Q: The target is a phage tail protein from Gammaproteobacteria.

Target sequence: MSEIQSQPQAGFMLQGLNQHLSNTTPERLHKHFECWMEDVELTLQPKNQGQGFDIGYMQYTAVFSFEKFPFKKVNPATVMVNVLAWLDDNDEFREKFNLAEPSFDVEPENDDTVIMTLEVELIEPLMVIEDPDGEIVWRGKRWINAPYEIWEAEHISVINANNPPSPVITDDQN

Starting minibinder: NREEIFEILEKIFAQIQRQIRVVARAKQVVKEDPTGGNKRRLARKIDRLIDLLDLYEYYSSLLN

A model of the two together, with the target as the first chain:
């Protein structure tokens, strides 16, 4: 399951949060850790983005499941805070699109473990770039999904980088 | 204060509208393929809708 998501594909926000959770949780949790998308909604809203186009937006629920979570040895609150921290640092989209706050559900398994399910609404632009060999056919041309590096450059900007069209929005909003 | 509450209600209302669609699709999935997993997913989506409705009611009551 996670091996399928090792290649750049749609779901860049989910991949980033998944990596963050993998990096900030003990390795023993990863054996029973899964993530996937639910409730995908697409919005068509073409917008020229320099090197390509945003054809629209993808909104989805990222679901992260920890089975056999050892709550007496690993603090569930640390996981929850790391989700909020990553969103604060990386999610420039959520307030503009009225995304719901993350939710966490804990279901007992036994005296020492729980199933912890995290649901995080995410949204991201779907960006395409023109490619004559591409499998996307739109407006009489052929396209591919933009690689992450191009997607990031057009939608995330360094504050000191002359205010590009999709700037990195920080909490210190001047 | 009241303006902030209205902004919050507007955001929750948009979230409720989305969740209604989510529940409808999850119901259809269960109808077509009634596995235990699909039923548990439907239950989670309904619980979230109930939570959003409760949240809307809470903030709405602050205007009184």
């Amino acid at each position: 399951m996670s091996e399928i998501q090792s290649q750049p594909q749609a779901g860049f926000m989910l991949q980033g949060l998944n990596q963050h959770l993998s990096n900030t949780t003990p390795e023993r949790l990863h054996k029973h850790f899964e993530c996937w998308m639910e409730d995908v909604e697409l919005t068509l809203q073409p917008k020229n983005q320099g090197q390509g186009f945003d054809i629209g937006y993808m909104q989805y629920t990222a679901v992260f499941s920890f089975e056999k979570f050892p709550f007496k040895k690993v603090n569930p609150a640390t996981v929850m805070v790391n989700v909020l921290a990553w969103l604060d640092d990386n999610d420039e989209f959520r307030e503009k699109f009225n995304l719901a706050e993350p939710s966490f559900d804990v279901e007992p398994e036994n005296d020492d473990t729980v199933i912890m399910t995290l649901e995080v609404e995410l949204i991201e632009p779907l960006m395409v770039i023109e490619d004559p060999d591409g499998e996307i056919v739109w407006r009489g041309k052929r396209w591919i999904n933009a690689p992450y590096e191009i997607w990031e450059a057009e939608h995330i900007s360094v504050i000191n980088a002359n205010n590009p069209p999709s700037p990195v929005i920080t909490d210190d909003q001047n | 204060n009241r303006e902030e509450i209205f902004e919050i209600l507007e955001k929750i209302f948009a979230q409720i509208q989305r969740q209604i669609r989510v529940v409808a699709r999850a119901k259809q999935v269960v109808k077509e393929d009634p596995t235990g997993g699909n039923k548990r997913r439907l239950a989670r989506k309904i619980d979230r809708l109930i939570d959003l409705l409760d949240l809307y009611e809470y903030y709405s009551s602050l205007l009184n």

A: All structures and outcomes here come from computation, not from experimental measurement.

Q: What does Leu55→Gln do to the binder?

A: Leu55, on helix 2, has no steady contact with the target. Predicted binding is essentially unchanged, so the starting design remains the running best. Glutamine finds no lasting partner either, which probably explains why a polar side chain serves as well as a hydrophobic one.

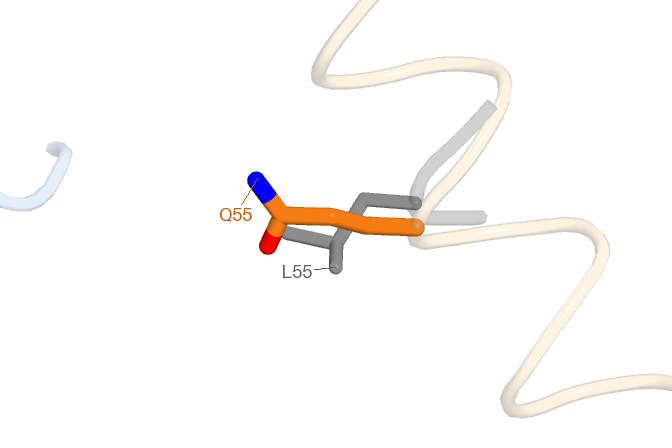
Leu55→Gln, with the old side chain gray and the new one orange; target residues, blue in other close-ups, are too distant to appear. These views use one predicted model apiece and draw its polar contacts as dashes; a bond that most other predictions lack is treated as absent in the text.

Q: What about Arg41→Asn + Lys45→Tyr?

A: Both helix 2 residues form salt bridges with the target's Glu38 and Asp39, and Lys45 also pairs with Glu119. The predicted effect is strongly negative. The mutant cannot be placed reliably on the target, so its contacts are unknown. Losing two positive charges at an acidic patch is the likely cause, though this pair alone cannot apportion the blame.

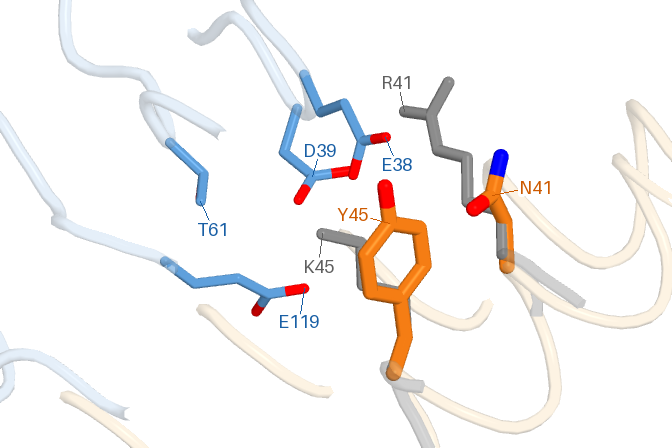
Arg41→Asn + Lys45→Tyr, shown with target residues Glu38, Asp39 and Glu119.

Q: And Arg41→Glu + Lys45→Asp, at the same positions?

A: These replace the same partners of the target's Glu38, Asp39 and Glu119. The mutant comes out far behind in the prediction, with no dependable binding arrangement. Carboxylates would now face carboxylates, so repulsion plausibly adds to the loss of the salt bridges.

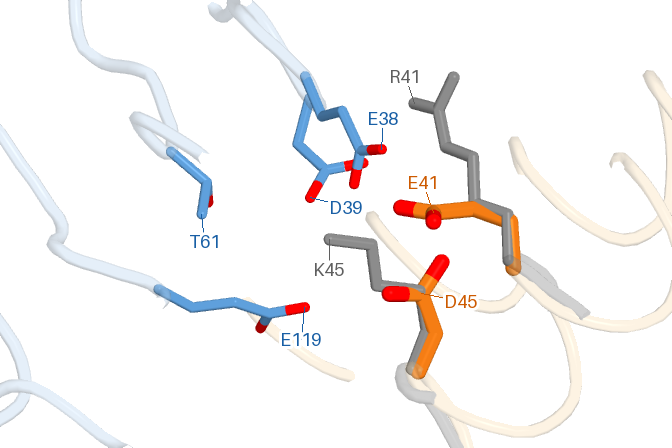
Arg41→Glu + Lys45→Asp, shown with the target's Glu38, Asp39 and Glu119.

Q: How does Lys45→Tyr fare alone?

A: Arg41 stays, while Lys45, which lies against the target's Asp39 and bridges to all three acids, is replaced. Predicted binding is greatly reduced, and no trustworthy complex emerges. This mutation is therefore enough for a large loss, presumably because a bulky, neutral ring cannot stand in for a flexible, positive side chain.

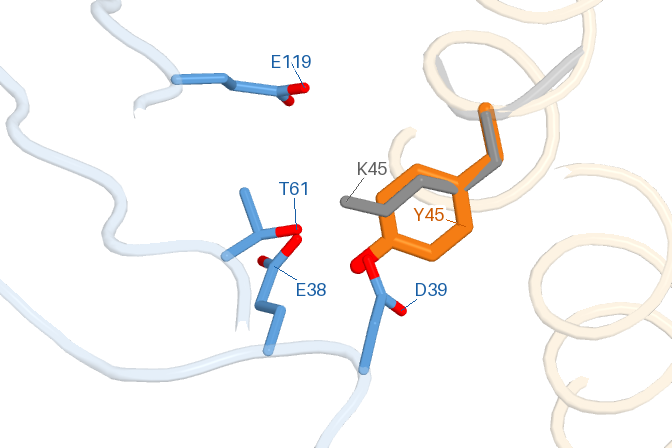
Lys45→Tyr beside target residues Glu38, Asp39, Thr61 and Glu119.

Q: What happens with Glu32→Asp?

A: Glu32, on helix 1, makes no persistent contact with the target. The predicted effect is neutral, and the mutation is not kept. Aspartate preserves the charge and also lacks a partner. Elsewhere, binder Arg25 stops resting against target Glu41, at no evident cost.

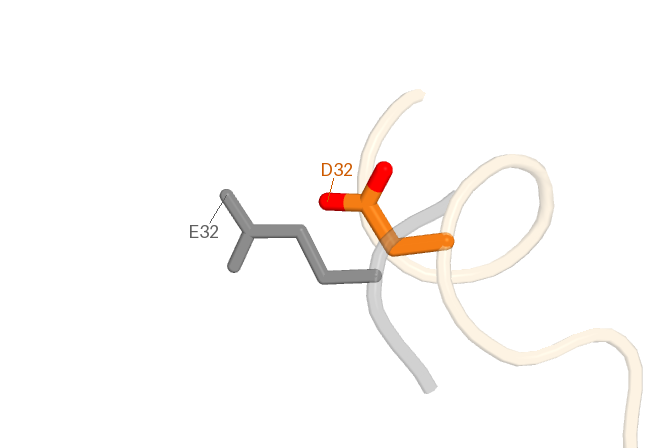
Glu32→Asp, with no target residue near enough to be drawn.

Q: What does Lys11→Ser do?

A: Lys11, on helix 1, rests against Asn98 in a target loop. Predicted binding is improved, and this mutant becomes the running best. Serine hydrogen-bonds to Asn98 and to the backbone of target Lys96, and the binder shifts position. Its Gln15 leaves the target's Leu99 and Ala100 to hydrogen-bond with Gln59 and the Phe97 backbone, while binder Arg25 gains a salt bridge to target Asp39. A small, uncharged side chain may let the helix settle more favorably.

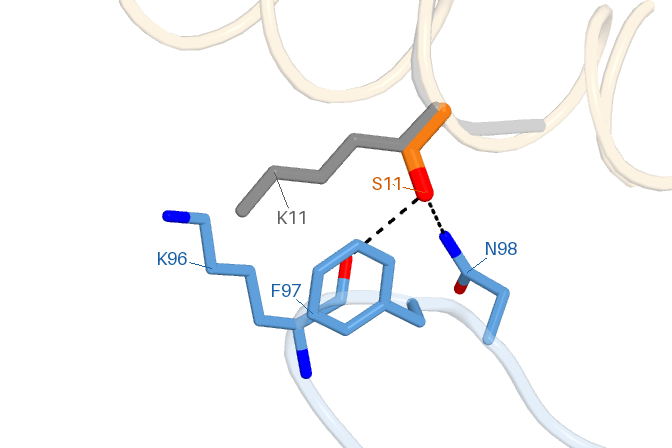
Lys11→Ser, with the target's Lys96, Phe97 and Asn98.

Q: With Ser11 in place, what about Arg40→Asn + Arg41→Ile?

A: In the shifted complex, binder Arg40 forms salt bridges with target Asp105 and Glu107, and binder Arg41 with Glu38 and Glu119. The mutant is a much poorer predicted binder, and its placement is uncertain. Neutral side chains probably leave these acidic strands without adequate partners, although the two mutations' effects cannot be separated.

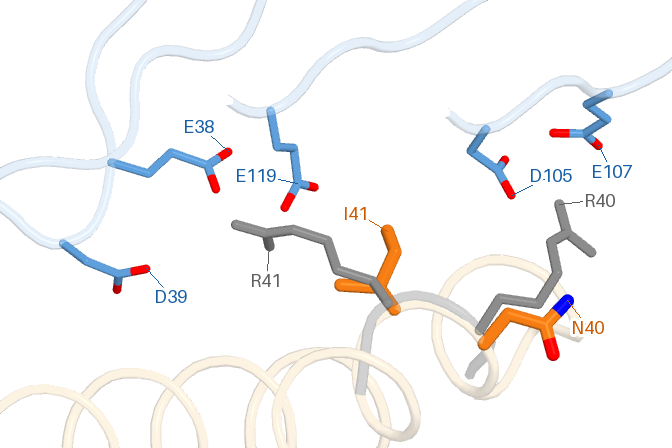
Arg40→Asn + Arg41→Ile, with target residues Glu38, Asp105, Glu107 and Glu119.

Q: How does Ile8→Leu compare?

A: Ile8, on helix 1, only grazes the target's Asn98. The mutant comes out about level in the prediction, so isoleucine stays. Leucine brushes the same residue, and exchanging similar hydrophobic shapes at the fringe of the interface seems to matter little.

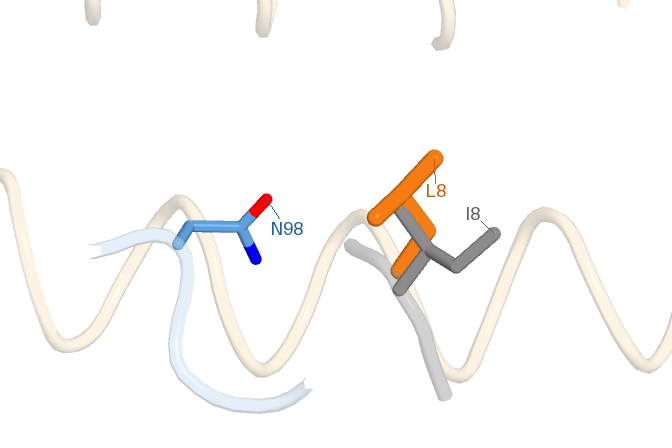
Ile8→Leu near the target's Asn98.

Q: And Arg18→Asp?

A: From helix 1, Arg18 forms salt bridges with the target's Glu41 and Glu121, hydrogen-bonds to the Asp39 backbone, and lies against Glu41 and Gln59. Predicted binding is sharply reduced, leaving no reliable structure to inspect. Aspartate lacks arginine's reach and hydrogen-bond donors, and the surrounding acids would likely repel it.

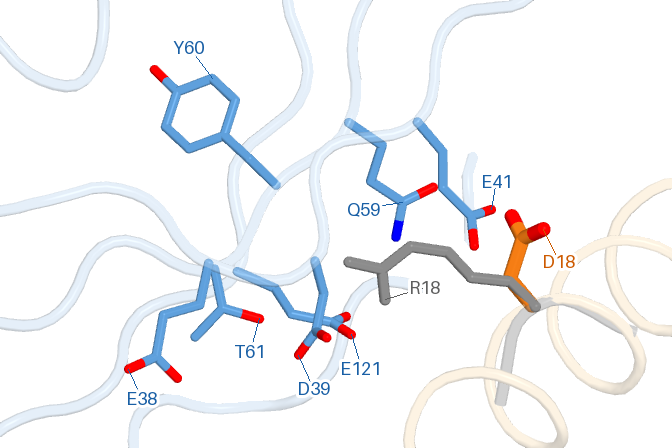
Arg18→Asp, with target residues Asp39, Glu41, Gln59 and Glu121.

Q: What is the effect of Asp54→Glu?

A: Asp54, on helix 2, has no regular partner on the target. Predicted binding is about the same, and the running best stands. Glutamate is a little longer but gains no steady contact, so the interface probably feels little difference.

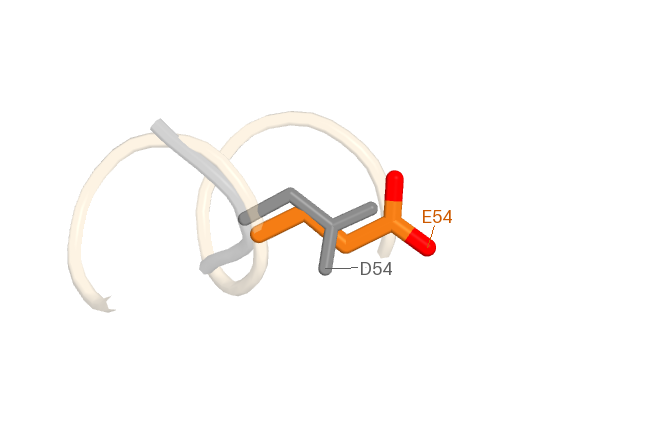
Asp54→Glu, with no target residue in drawing range.

Q: What about Gly37→Leu?

A: Gly37, on helix 2, has no side chain and no stable contact with the target. The mutant comes out ahead in the prediction, so Leu37 joins Ser11 in the running best. Leucine nestles against target Asp105, while binder Arg40 loses its salt bridge to Glu107. The added packing may outweigh that loss, and leucine's greater tendency to form helices could also help.

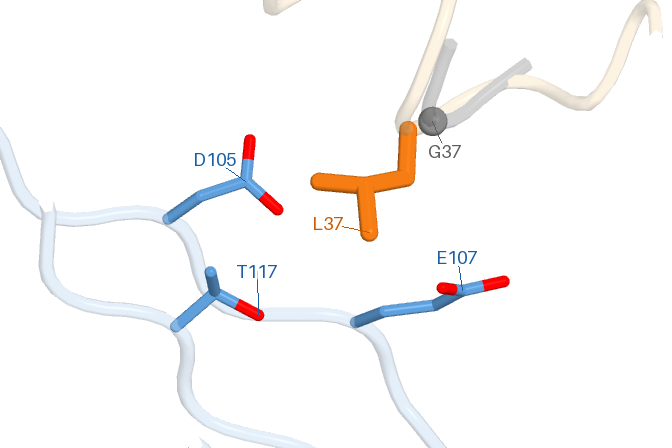
Gly37→Leu, with the target's Asp105, Glu107 and Thr117.

Q: How does Arg25→Ala + Arg48→Tyr turn out?

A: Arg25, on helix 1, forms salt bridges with target Asp39 and Glu41. Arg48, on helix 2, hydrogen-bonds to the target's Asn98 backbone and leans on Ala100. The predicted effect is large and negative, and the new contacts cannot be read with confidence. Removing two positive charges opposite an acidic surface is a plausible cause, but either mutation could dominate.

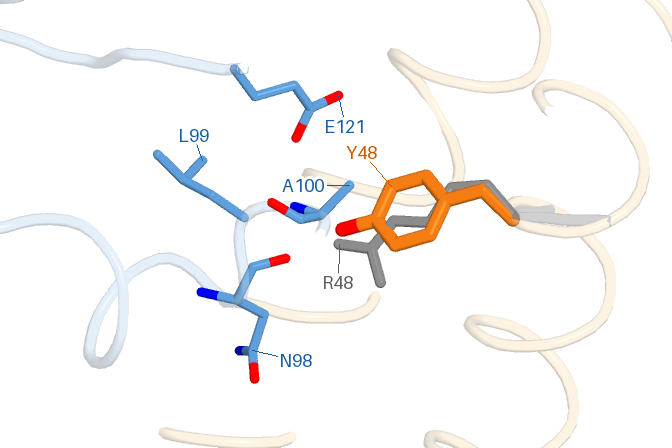
Arg48→Tyr, with target residues Asn98, Leu99, Ala100 and Glu121.

Q: What does Leu55→Gln do in the current running best?

A: Leu55 now lightly touches the target's Asn98. Once again predicted binding is effectively unchanged, and leucine stays. Glutamine hydrogen-bonds to Asn98, but binder Ser11 loses its own bond to that residue, so the gain and loss may cancel.

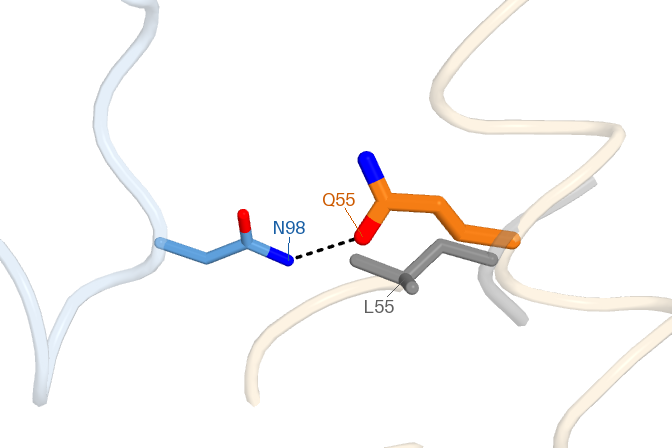
Leu55→Gln next to the target's Asn98.

Q: And Arg25→Lys?

A: Arg25 lies against target Asp39 and pairs with both it and Glu41. The mutant is a comparable predicted binder and is not carried forward. Lysine keeps only the Asp39 salt bridge, while binder Arg40 regains its bridge to target Glu107. This suggests that either positive side chain can serve here.

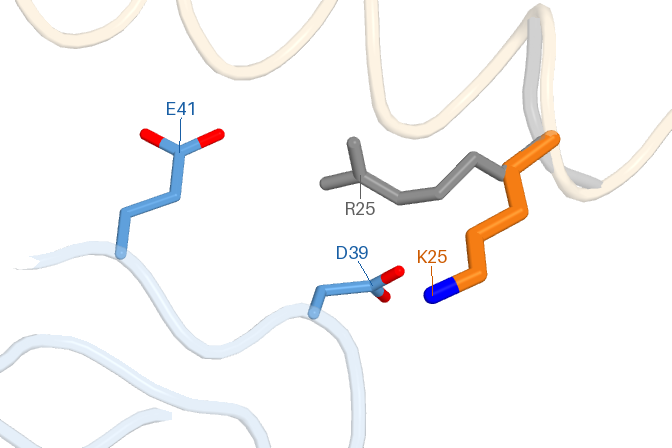
Arg25→Lys, with the target's Asp39 and Glu41.

Q: What happens with Leu37→Arg + Arg40→His?

A: Both binder residues meet the target's Asp105, Leu37 through packing and Arg40 through a salt bridge. In the prediction this mutant falls far behind, with no well-defined bound position. Histidine is shorter than arginine and mostly neutral, and a new arginine a turn away apparently fails to compensate. Charge placement may matter, as may the lost leucine, but neither is isolated here.

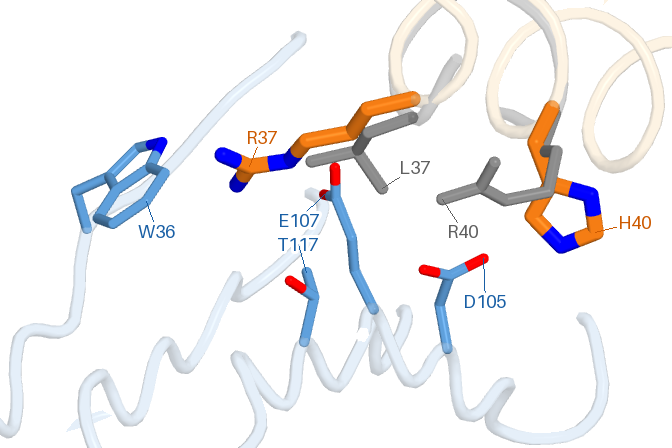
Leu37→Arg + Arg40→His, with target residues Trp36, Asp105, Glu107 and Thr117.

Q: What about Ser11→Val + Phe13→Leu?

A: Ser11 hydrogen-bonds to the target's Asn98 and Lys96 backbone, while Phe13, also on helix 1, has no sustained target contact. The predicted effect is positive, making this the running best. Valine trades the hydrogen bonds for packing against target Phe97, and Leu13 has no steady contact. Hydrophobic packing by a compact residue could explain the gain, but an indirect contribution from Leu13 cannot be excluded.

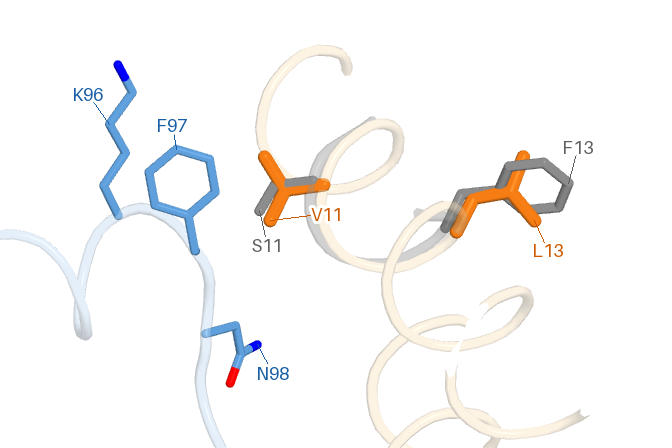
Ser11→Val + Phe13→Leu, with the target's Lys96, Phe97 and Asn98.

Q: Which design is best overall?

A: It carries Lys11→Val + Phe13→Leu + Gly37→Leu relative to the start. It is a far better predicted binder, with a confidently modelled interface.

Its sequence: NREEIFEILEVILAQIQRQIRVVARAKQVVKEDPTGLNKRRLARKIDRLIDLLDLYEYYSSLLN

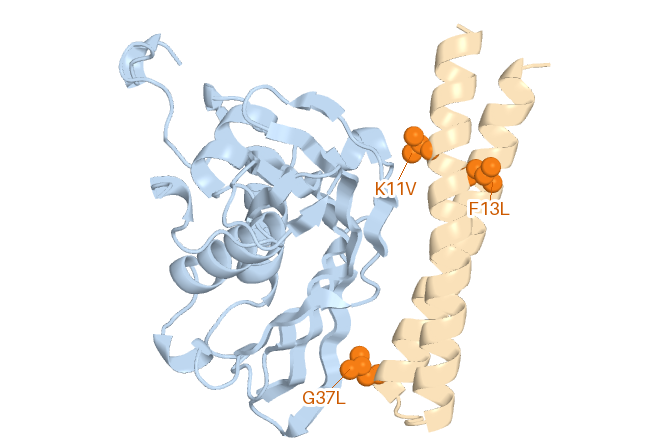
The whole final complex, with the target pale blue, the binder pale orange and side chains that differ from the start as orange spheres.

Q: What does this target want from a binder?

A: The predictions favor long, positive side chains on both helices, facing the target's acidic strands and loop. On helix 1, Arg18 engages target Glu41 and Glu121, Arg21 pairs with Glu41, and Arg25, where lysine is tolerated, pairs with Asp39. On helix 2, Arg40, Arg41, Arg44 and Lys45 together cover the target's Glu38, Asp105, Glu107 and Glu119. Binder Gln15 and Arg48 add hydrogen bonds to target Gln59 and the Asn98 backbone, respectively.

Around this charged center, the predictions favor leucine at binder position 37, against target Asp105, and a small, uncharged residue at position 11, near target Phe97. Valine there, together with Leu13, ranks highest. The mutations tried at binder positions 8, 32, 54 and 55 make little predicted difference. The changes to avoid are reversing the charge of Arg18, putting tyrosine in place of Lys45, and replacing pairs of the interface's positive residues with neutral or acidic ones.